An aspartate on a β-strand, flanked in sequence by aromatic and small residues, gave a charged landmark to this site on a carboxypeptidase regulatory-like domain-containing protein from Pseudomonadota. The binder was a nanobody, numbered sequentially along its chain. All structures and binding effects described here were computed, not measured.

Target sequence: MNTTAHLLLAAALLTAPAAFAHGPAFDCYLEGAGGVKCEAGFTDGSSAAGRTIQVRDSRGKVLLEGPVAADGSYRFQAPSGDYAVTFLGGDGHDATLQSFDITQ

Starting nanobody: EVQLLESGGGEVQPGGSLRLSCAASGSTSSNAWMSWYRQAPGKQREWVSTISSRGVTYYAESVKGRFTISRDNAKNTLYLQMSSLRAEDTAVYYCARYERVTGLGEENADYWGQGTLVTVKP

Backbone model:
């Protein structure tokens, strides 16, 4: 019977790609006193609020994790050593910054 | 209150170049995210380019490699360098400023300029 095929096709149709460019806009910079501010959004105007930001060490261990705030920001204290900050935008729209690219 | 004023529009031949400016005045928070949009006659306004508070740039696919967004924070001015212009680039160009980055689309801009017309002759 084709019931499973209809269910799968319907699910595939529900995941149709956006009609316009939809990519992450993600940047982090130093605020002094060890503080890092990240700003996250999408270029099509979709909200990034509540999406996850992860701070990982050089071995990939998650050191810090939290949601993008309602204003599009996420703040943390820089860990010692090298780290990477990833915005989990979903649907292939993740973005990562390495600590050496996070400047004033 | 922030006021945005675009300038630099005009008529050009296909393949030509123009540089648009958007000067901000009034009480500005430093280093806001800013965008360029354009609206061709009879069309919906479309996103062109966005620049982050510290200068990271994003472009619509239709303008990549031809347009360059930049900013001079000391002068509170946003720029759009347009080159290799085509007839389909004819539009009124608007700058937009975001006080919050939650969503960076047209509906979320806090301030808009009045627009500057770019005409690329066929």
């Amino acid at each position: 019977m084709n019931t499973t095929a209809h269910l799968l096709l319907a699910a595939a149709l529900l995941t149709a790609p956006a009609a316009f460019a939809h990519g992450p806009a993600f940047d982090c910079y130093l605020e002094g006193a060890g503080g890092v501010k990240c700003e996250a959004g999408f270029t099509d105007g979709s909200s990034a609020a509540g999406r996850t930001i992860q701070v990982r060490d050089s071995r990939g261990k998650v050191l810090l994790e939290g949601p993008v705030a309602a204003d599009g920001s996420y703040r943390f204290q820089a860990p010692s050593g090298d780290y990477a900050v990833t915005f989990l935008g979903g649907d292939g729209h993740d973005a990562t910054l390495q600590s050496f690219d996070i400047t004033q | 209150e922030v006021q945005l004023l675009e300038s630099g529009g005009g008529e050009v031949q296909p393949g030509g170049s123009l540089r648009l400016s958007c000067a901000a005045s009034g009480s500005t928070s430093s280093n806001a995210w800013m965008s360029w949009y354009r609206q061709a006659p009879g069309k919906q306004r479309e996103w062109v380019s966005t620049i982050s508070s510290r200068g990271v740039t994003y472009y619509a696919e239709s303008v990549k490699g031809r347009f360059t967004i930049s900013r001079d924070n000391a002068k509170n001015t946003l720029y759009l360098q347009m080159s290799s212009l085509r007839a389909e680039d004819t539009a009124v160009y608007y700058c937009a400023r975001y006080e919050r980055v939650t969503g960076l689309g047209e509906e979320n801009a806090d301030y808009w300029g009045q627009g500057t017309l770019v005409t690329v002759k066929p």

That aspartate, target D27, met binder W33 in CDR1 and S52 and R54 in CDR2. Framework W47 rested against target T43, while CDR3 reached target E39, F42 and D71. Each step altered the baseline, the best design so far, and only improvements were carried forward.

## Step 1: Y58F

Y58F was predicted to bind better than the starting design and became the baseline. This CDR2 ring stayed against target A25 but gave up its hydroxyl and the hydrogen bond to the target's F26 backbone. Binder L104 also gained contact with target G41. The hydrogen bond may not have repaid the cost of stripping water from the hydroxyl.

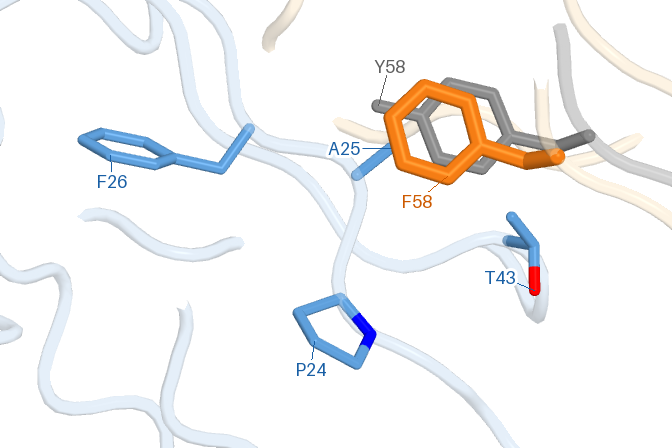
Y58F beside target A25 and F26, with the old side chain gray, the new one orange and target residues blue. These views use one predicted model apiece and draw its polar contacts as dashes; a bond that most other predictions lack is treated as absent in the text.

## Step 2: A32Y, Y98F and V101L

Together, A32Y, Y98F and V101L improved predicted affinity and were kept. In CDR3, the longer leucine retained valine's contact with target E39, reached A40 and formed a backbone hydrogen bond with D71. Binder F58 and L104 gained contacts with target F26 and T43, respectively. Positions 32 and 98 had no steady target contact before or after, so leucine was the likeliest contributor, though it was not tested alone.

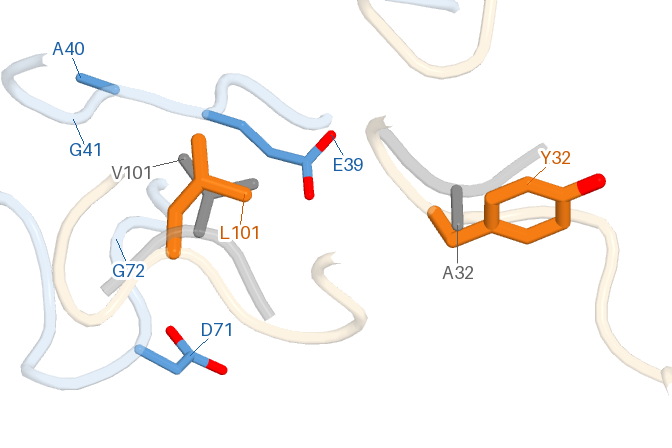
V101L and A32Y with target E39, A40 and D71.

## Step 3: T102V and N108D

The variant with T102V and N108D had lower predicted affinity than the baseline. Both CDR3 positions only grazed target loops before and after, yet binder R100, L101 and L104 lost their packing against target D71, A40 and T43, respectively. Removing a hydroxyl and adding a charge may have shifted CDR3.

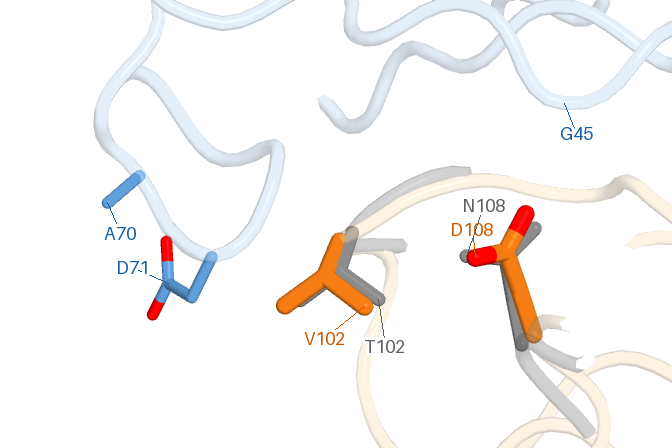
T102V and N108D with target G45, A70 and D71.

## Step 4: R54H, G105M and N108Q

For R54H, G105M and N108Q, the prediction was far worse, with no reliable binding pose. Binder R54 had formed a salt bridge with target D27, lain against Y29 and hydrogen-bonded to T103 and the backbones of C28 and D101. Histidine, shorter and mostly neutral, seemed a poor substitute, although the changes at the lightly engaged CDR3 positions could also have mattered.

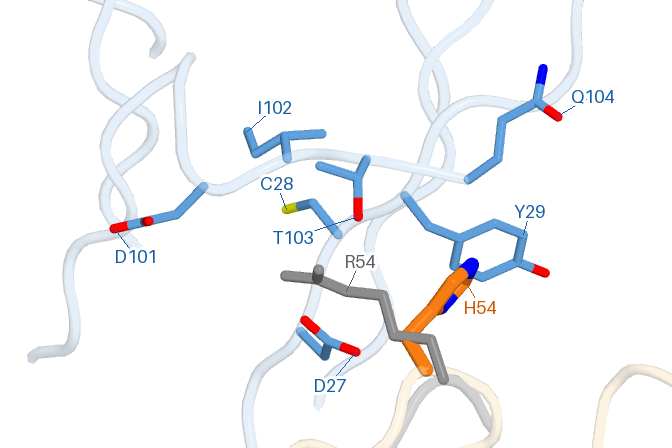
R54H laid onto the earlier pose, with target D27, C28, Y29 and D101.

## Step 5: W33R, S52R and R54V

With W33R, S52R and R54V, predicted binding suffered greatly, and no convincing complex emerged. Binder W33 had covered target A25, F26, D27 and E39 and hydrogen-bonded to E39, while binder S52 had hydrogen-bonded to D27. A broad ring, a small hydroxyl group and the salt-bridging arginine went at once, so their effects could not be separated.

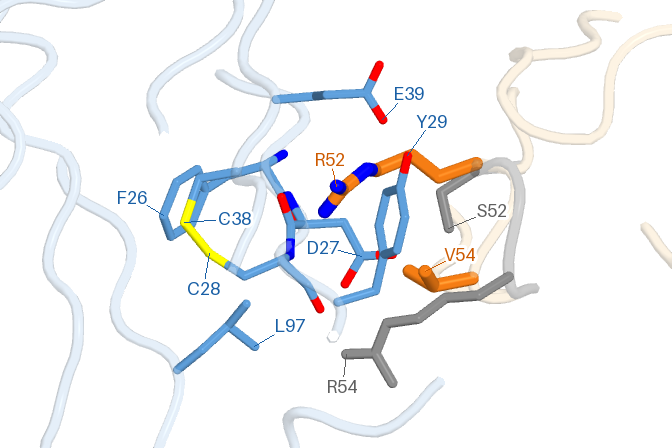
R54V and S52R laid onto the earlier pose, with target D27, Y29 and E39.

## Step 6: F58Y

F58Y sharply reduced modelled target engagement. The restored hydroxyl again bonded to the backbone of target F26, but the ring lost its packing against that residue, and binder R54 lost its hydrogen bond to target T103. As in step 1, a purely nonpolar ring appeared more valuable here than an extra hydrogen bond.

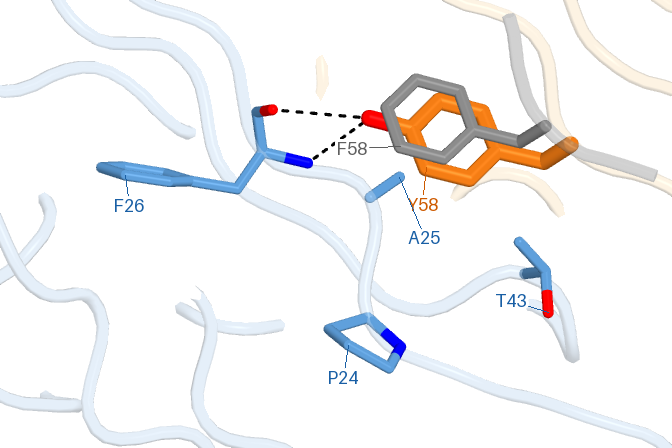
F58Y with target P24, A25, F26 and T43.

## Step 7: N31L and G105D

N31L with G105D was predicted to bind far worse than the baseline and could not be placed reliably. Leucine lacked the amide through which N31, in CDR1, could hydrogen-bond to target Y29. Binder G105 had skimmed target F42 through G45, where an aspartate might have been repelled by D44. Either change could have been responsible.

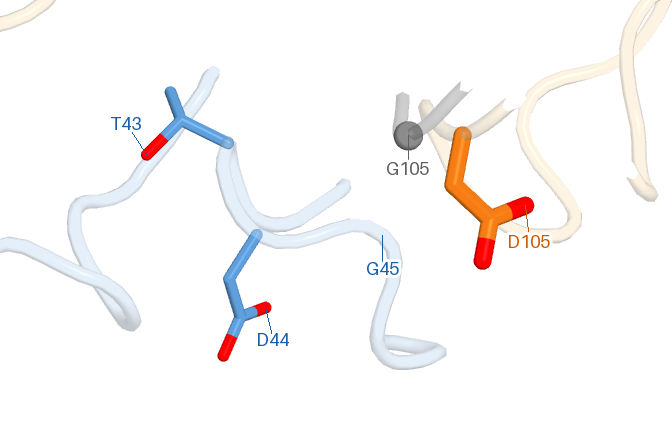
G105D with target T43, D44 and G45.

## Step 8: F58Y and L101H

F58Y and L101H greatly weakened predicted affinity and left the pose uncertain. The tyrosine had already been costly alone. Histidine put a polar ring where leucine had fitted against target E39 and A40, but any further penalty could not be distinguished.

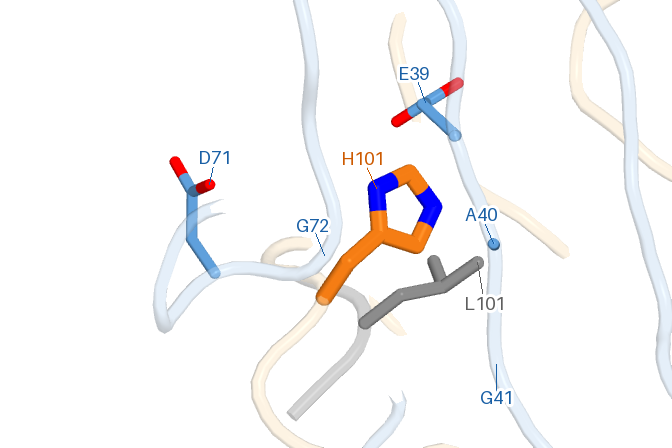
L101H laid onto the earlier pose, with target E39, A40 and D71.

## Step 9: R54H and L104V

The variant carrying R54H and L104V had far lower predicted affinity and no dependable pose. Binder L104 had nestled against target G41 and T43 while pairing its backbone with F42. The shorter, β-branched valine may have fitted poorly, but the simultaneous loss of R54 obscured its role.

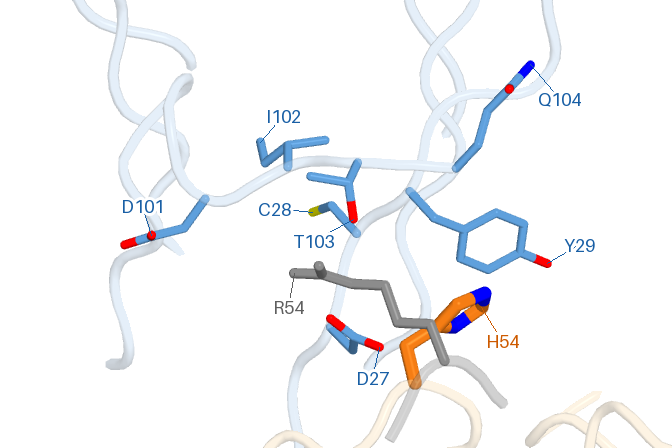
R54H with target D27, Y29, D101 and T103.

## Step 10: R54L

For R54L alone, the computed verdict was far worse, with no settled pose. Leucine offered nonpolar bulk but could reproduce neither arginine's salt bridge to target D27 nor its side-chain hydrogen bonds. This suggested that the position needed reach and polar character.

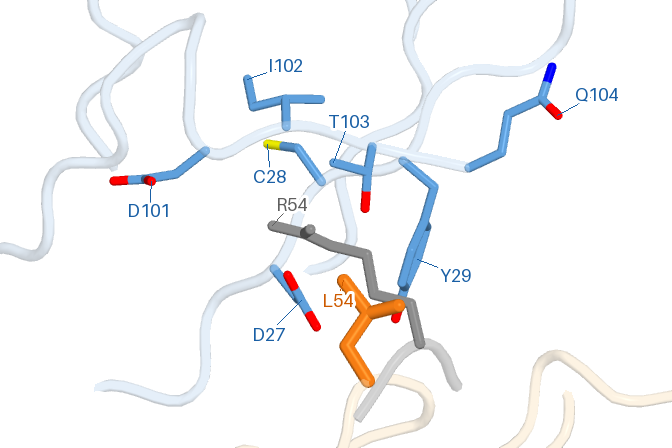
R54L with target D27, C28, Y29 and T103.

## Step 11: F58L and G105Q

With F58L and G105Q, expected binding suffered badly, and the complex was unresolved. Leucine removed the flat ring that had covered target A25 and F26, while glutamine added bulk where glycine had brushed the target's T43 loop. Lost packing and crowding were both plausible causes.

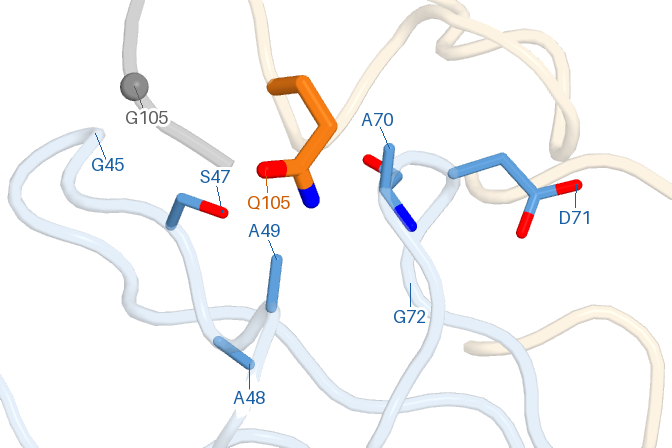
G105Q laid onto the earlier pose, with target G45, S47 and D71.

## Step 12: L101N, T102G and L104Y

L101N, T102G and L104Y strongly reduced predicted engagement, leaving no trustworthy pose. The CDR3 leucines, which had lain along target E39, A40, G41 and T43, both became more polar. Glycine at the lightly touching position 102 may also have loosened the loop.

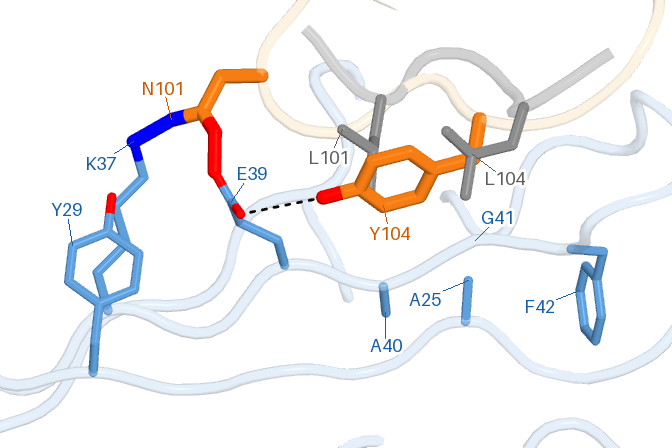
L104Y and L101N with target E39, A40, G41 and F42.

## Step 13: W33N, S53Y and L101Y

W33N, S53Y and L101Y were together predicted to be far worse than the baseline, with no clear placement. Asparagine was probably too small to span target A25, F26, D27 and E39 as tryptophan had. The tyrosines may also have crowded target E39, which binder S53 had grazed and L101 had pressed against.

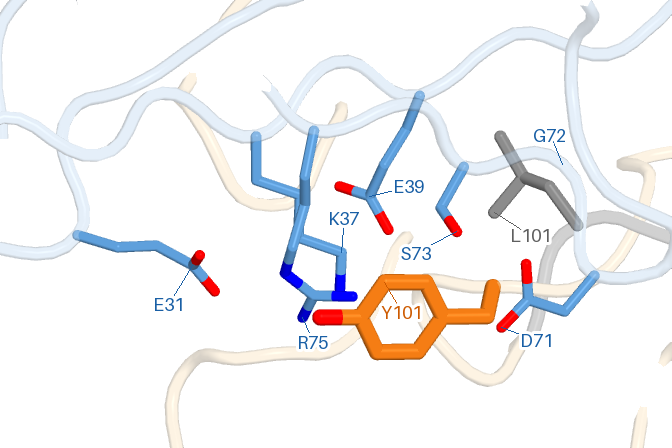
L101Y laid onto the earlier pose, with target K37, E39 and D71.

## Step 14: R54Y and G105Y

R54Y and G105Y severely weakened computed affinity, and no reliable complex formed in the model. One tyrosine removed the positive charge beside target D27, and the other introduced a large ring near target F42 through G45. Neither effect was isolated here.

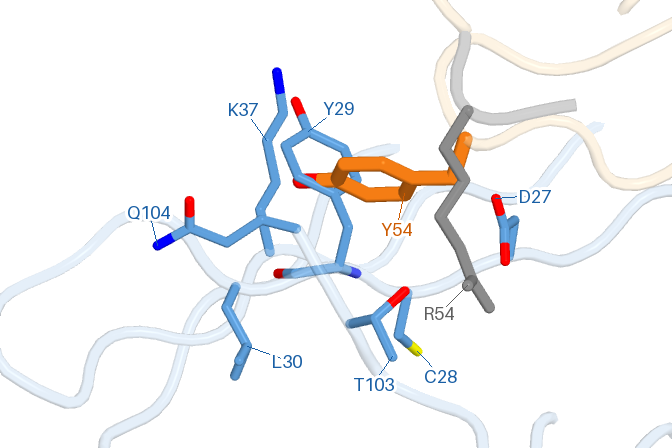
R54Y laid onto the earlier pose, with target D27, Y29 and Q104.

## Step 15: R54Y, L101I and N108Y

The variant with R54Y, L101I and N108Y had much lower expected affinity and an uncertain pose. Isoleucine altered the branching beside target E39 and A40, and tyrosine enlarged a residue that had only brushed target G45. Given step 10, losing arginine was a plausible cause, though not necessarily the only one.

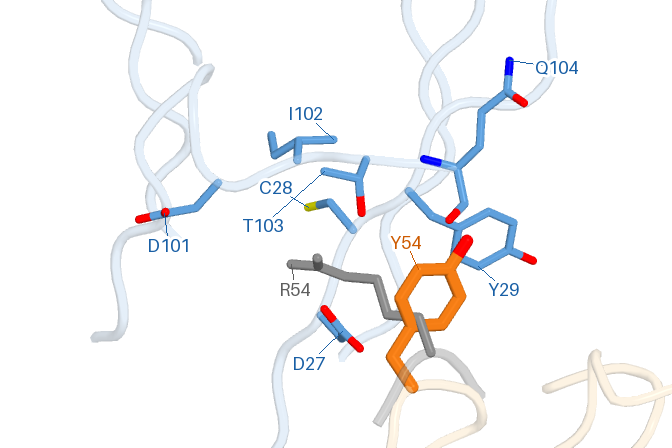
R54Y with target D27, C28, Y29 and D101.

## Step 16: V56A and R100E

For V56A and R100E, the prediction was better, and both entered the baseline. In CDR2, alanine kept valine's contact with target D27. In CDR3, glutamate stayed against target D71, bringing like charges close. Binder R54 lost its salt bridge and packing with target D27 and its hydrogen bond to C28, leaving Y29 as its steady partner. The contacts did not explain the gain, and neither change could be credited alone.

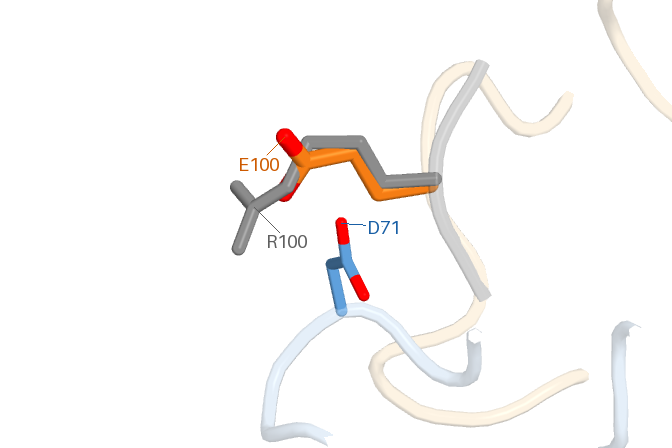
R100E with target D71.

## Step 17: R54Y and N108S

With R54Y and N108S, predicted binding suffered greatly against the new baseline. Tyrosine kept arginine's contact with target Y29 and added target Q104, while position 108 still skimmed target G45. These contacts gave no reason for the loss. Arginine's charge may have helped near this acidic surface even without a salt bridge, but N108S could not be excluded.

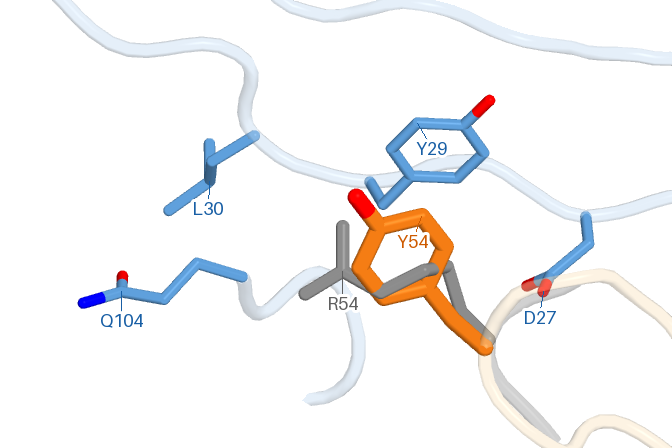
R54Y with target D27, Y29, L30 and Q104.

## Step 18: L104F

L104F greatly reduced modelled engagement. Phenylalanine kept the backbone hydrogen bond to target F42 and the contact with G41, but exchanged T43 for A25. Binder L101 also lost contact with target A40, suggesting that the larger ring disturbed the seating of CDR3.

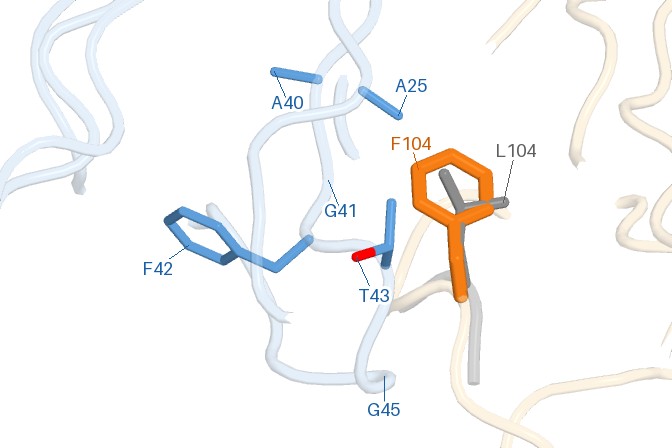
L104F with target A25, A40, G41, F42 and T43.

## Step 19: L104Y

L104Y was predicted to bind far worse than the baseline and yielded no credible pose. Both aromatic replacements had now fared poorly as single changes, implying that the surface at target G41 and T43 suited leucine's shape better than a rigid ring.

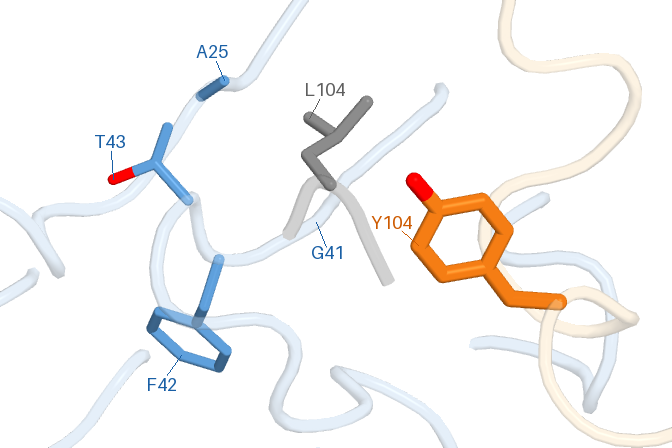
L104Y laid onto the earlier pose, with target A25, G41, F42 and T43.

## What the predictions favored

The best design came from step 16 and carried A32Y, V56A, Y58F, Y98F, R100E and V101L. It was predicted to bind far better than the start, with a confidently modelled interface.

Final nanobody: EVQLLESGGGEVQPGGSLRLSCAASGSTSSNYWMSWYRQAPGKQREWVSTISSRGATFYAESVKGRFTISRDNAKNTLYLQMSSLRAEDTAVYYCARFEELTGLGEENADYWGQGTLVTVKP

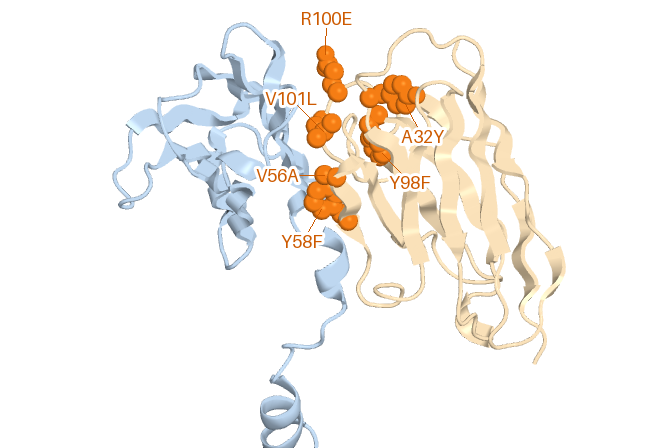
The final complex, with the target pale blue, the binder pale orange and side chains that differ from the start as orange spheres.

The predictions favored aromatic cover for target A25 and F26, supplied by binder W33 and F58, with phenylalanine clearly preferred to tyrosine at 58. W33 also hydrogen-bonded to target E39. Small binder residues, S52 and A56, met target D27, the serine through a hydrogen bond, while binder R54 lay against target Y29 and W47 against target T43. In CDR3, leucines at 101 and 104 combined side-chain packing with backbone hydrogen bonds to target D71 and F42, respectively. Binder E100 was tolerated beside target D71, though its separate value remained unknown.

The clearest things to avoid, according to single-change predictions, were tyrosine at binder position 58, phenylalanine or tyrosine at 104, and leucine at 54. Every variant that replaced R54, W33, L101 or G105 was predicted to bind far worse, which favored keeping them, although the last three were only ever replaced alongside other changes.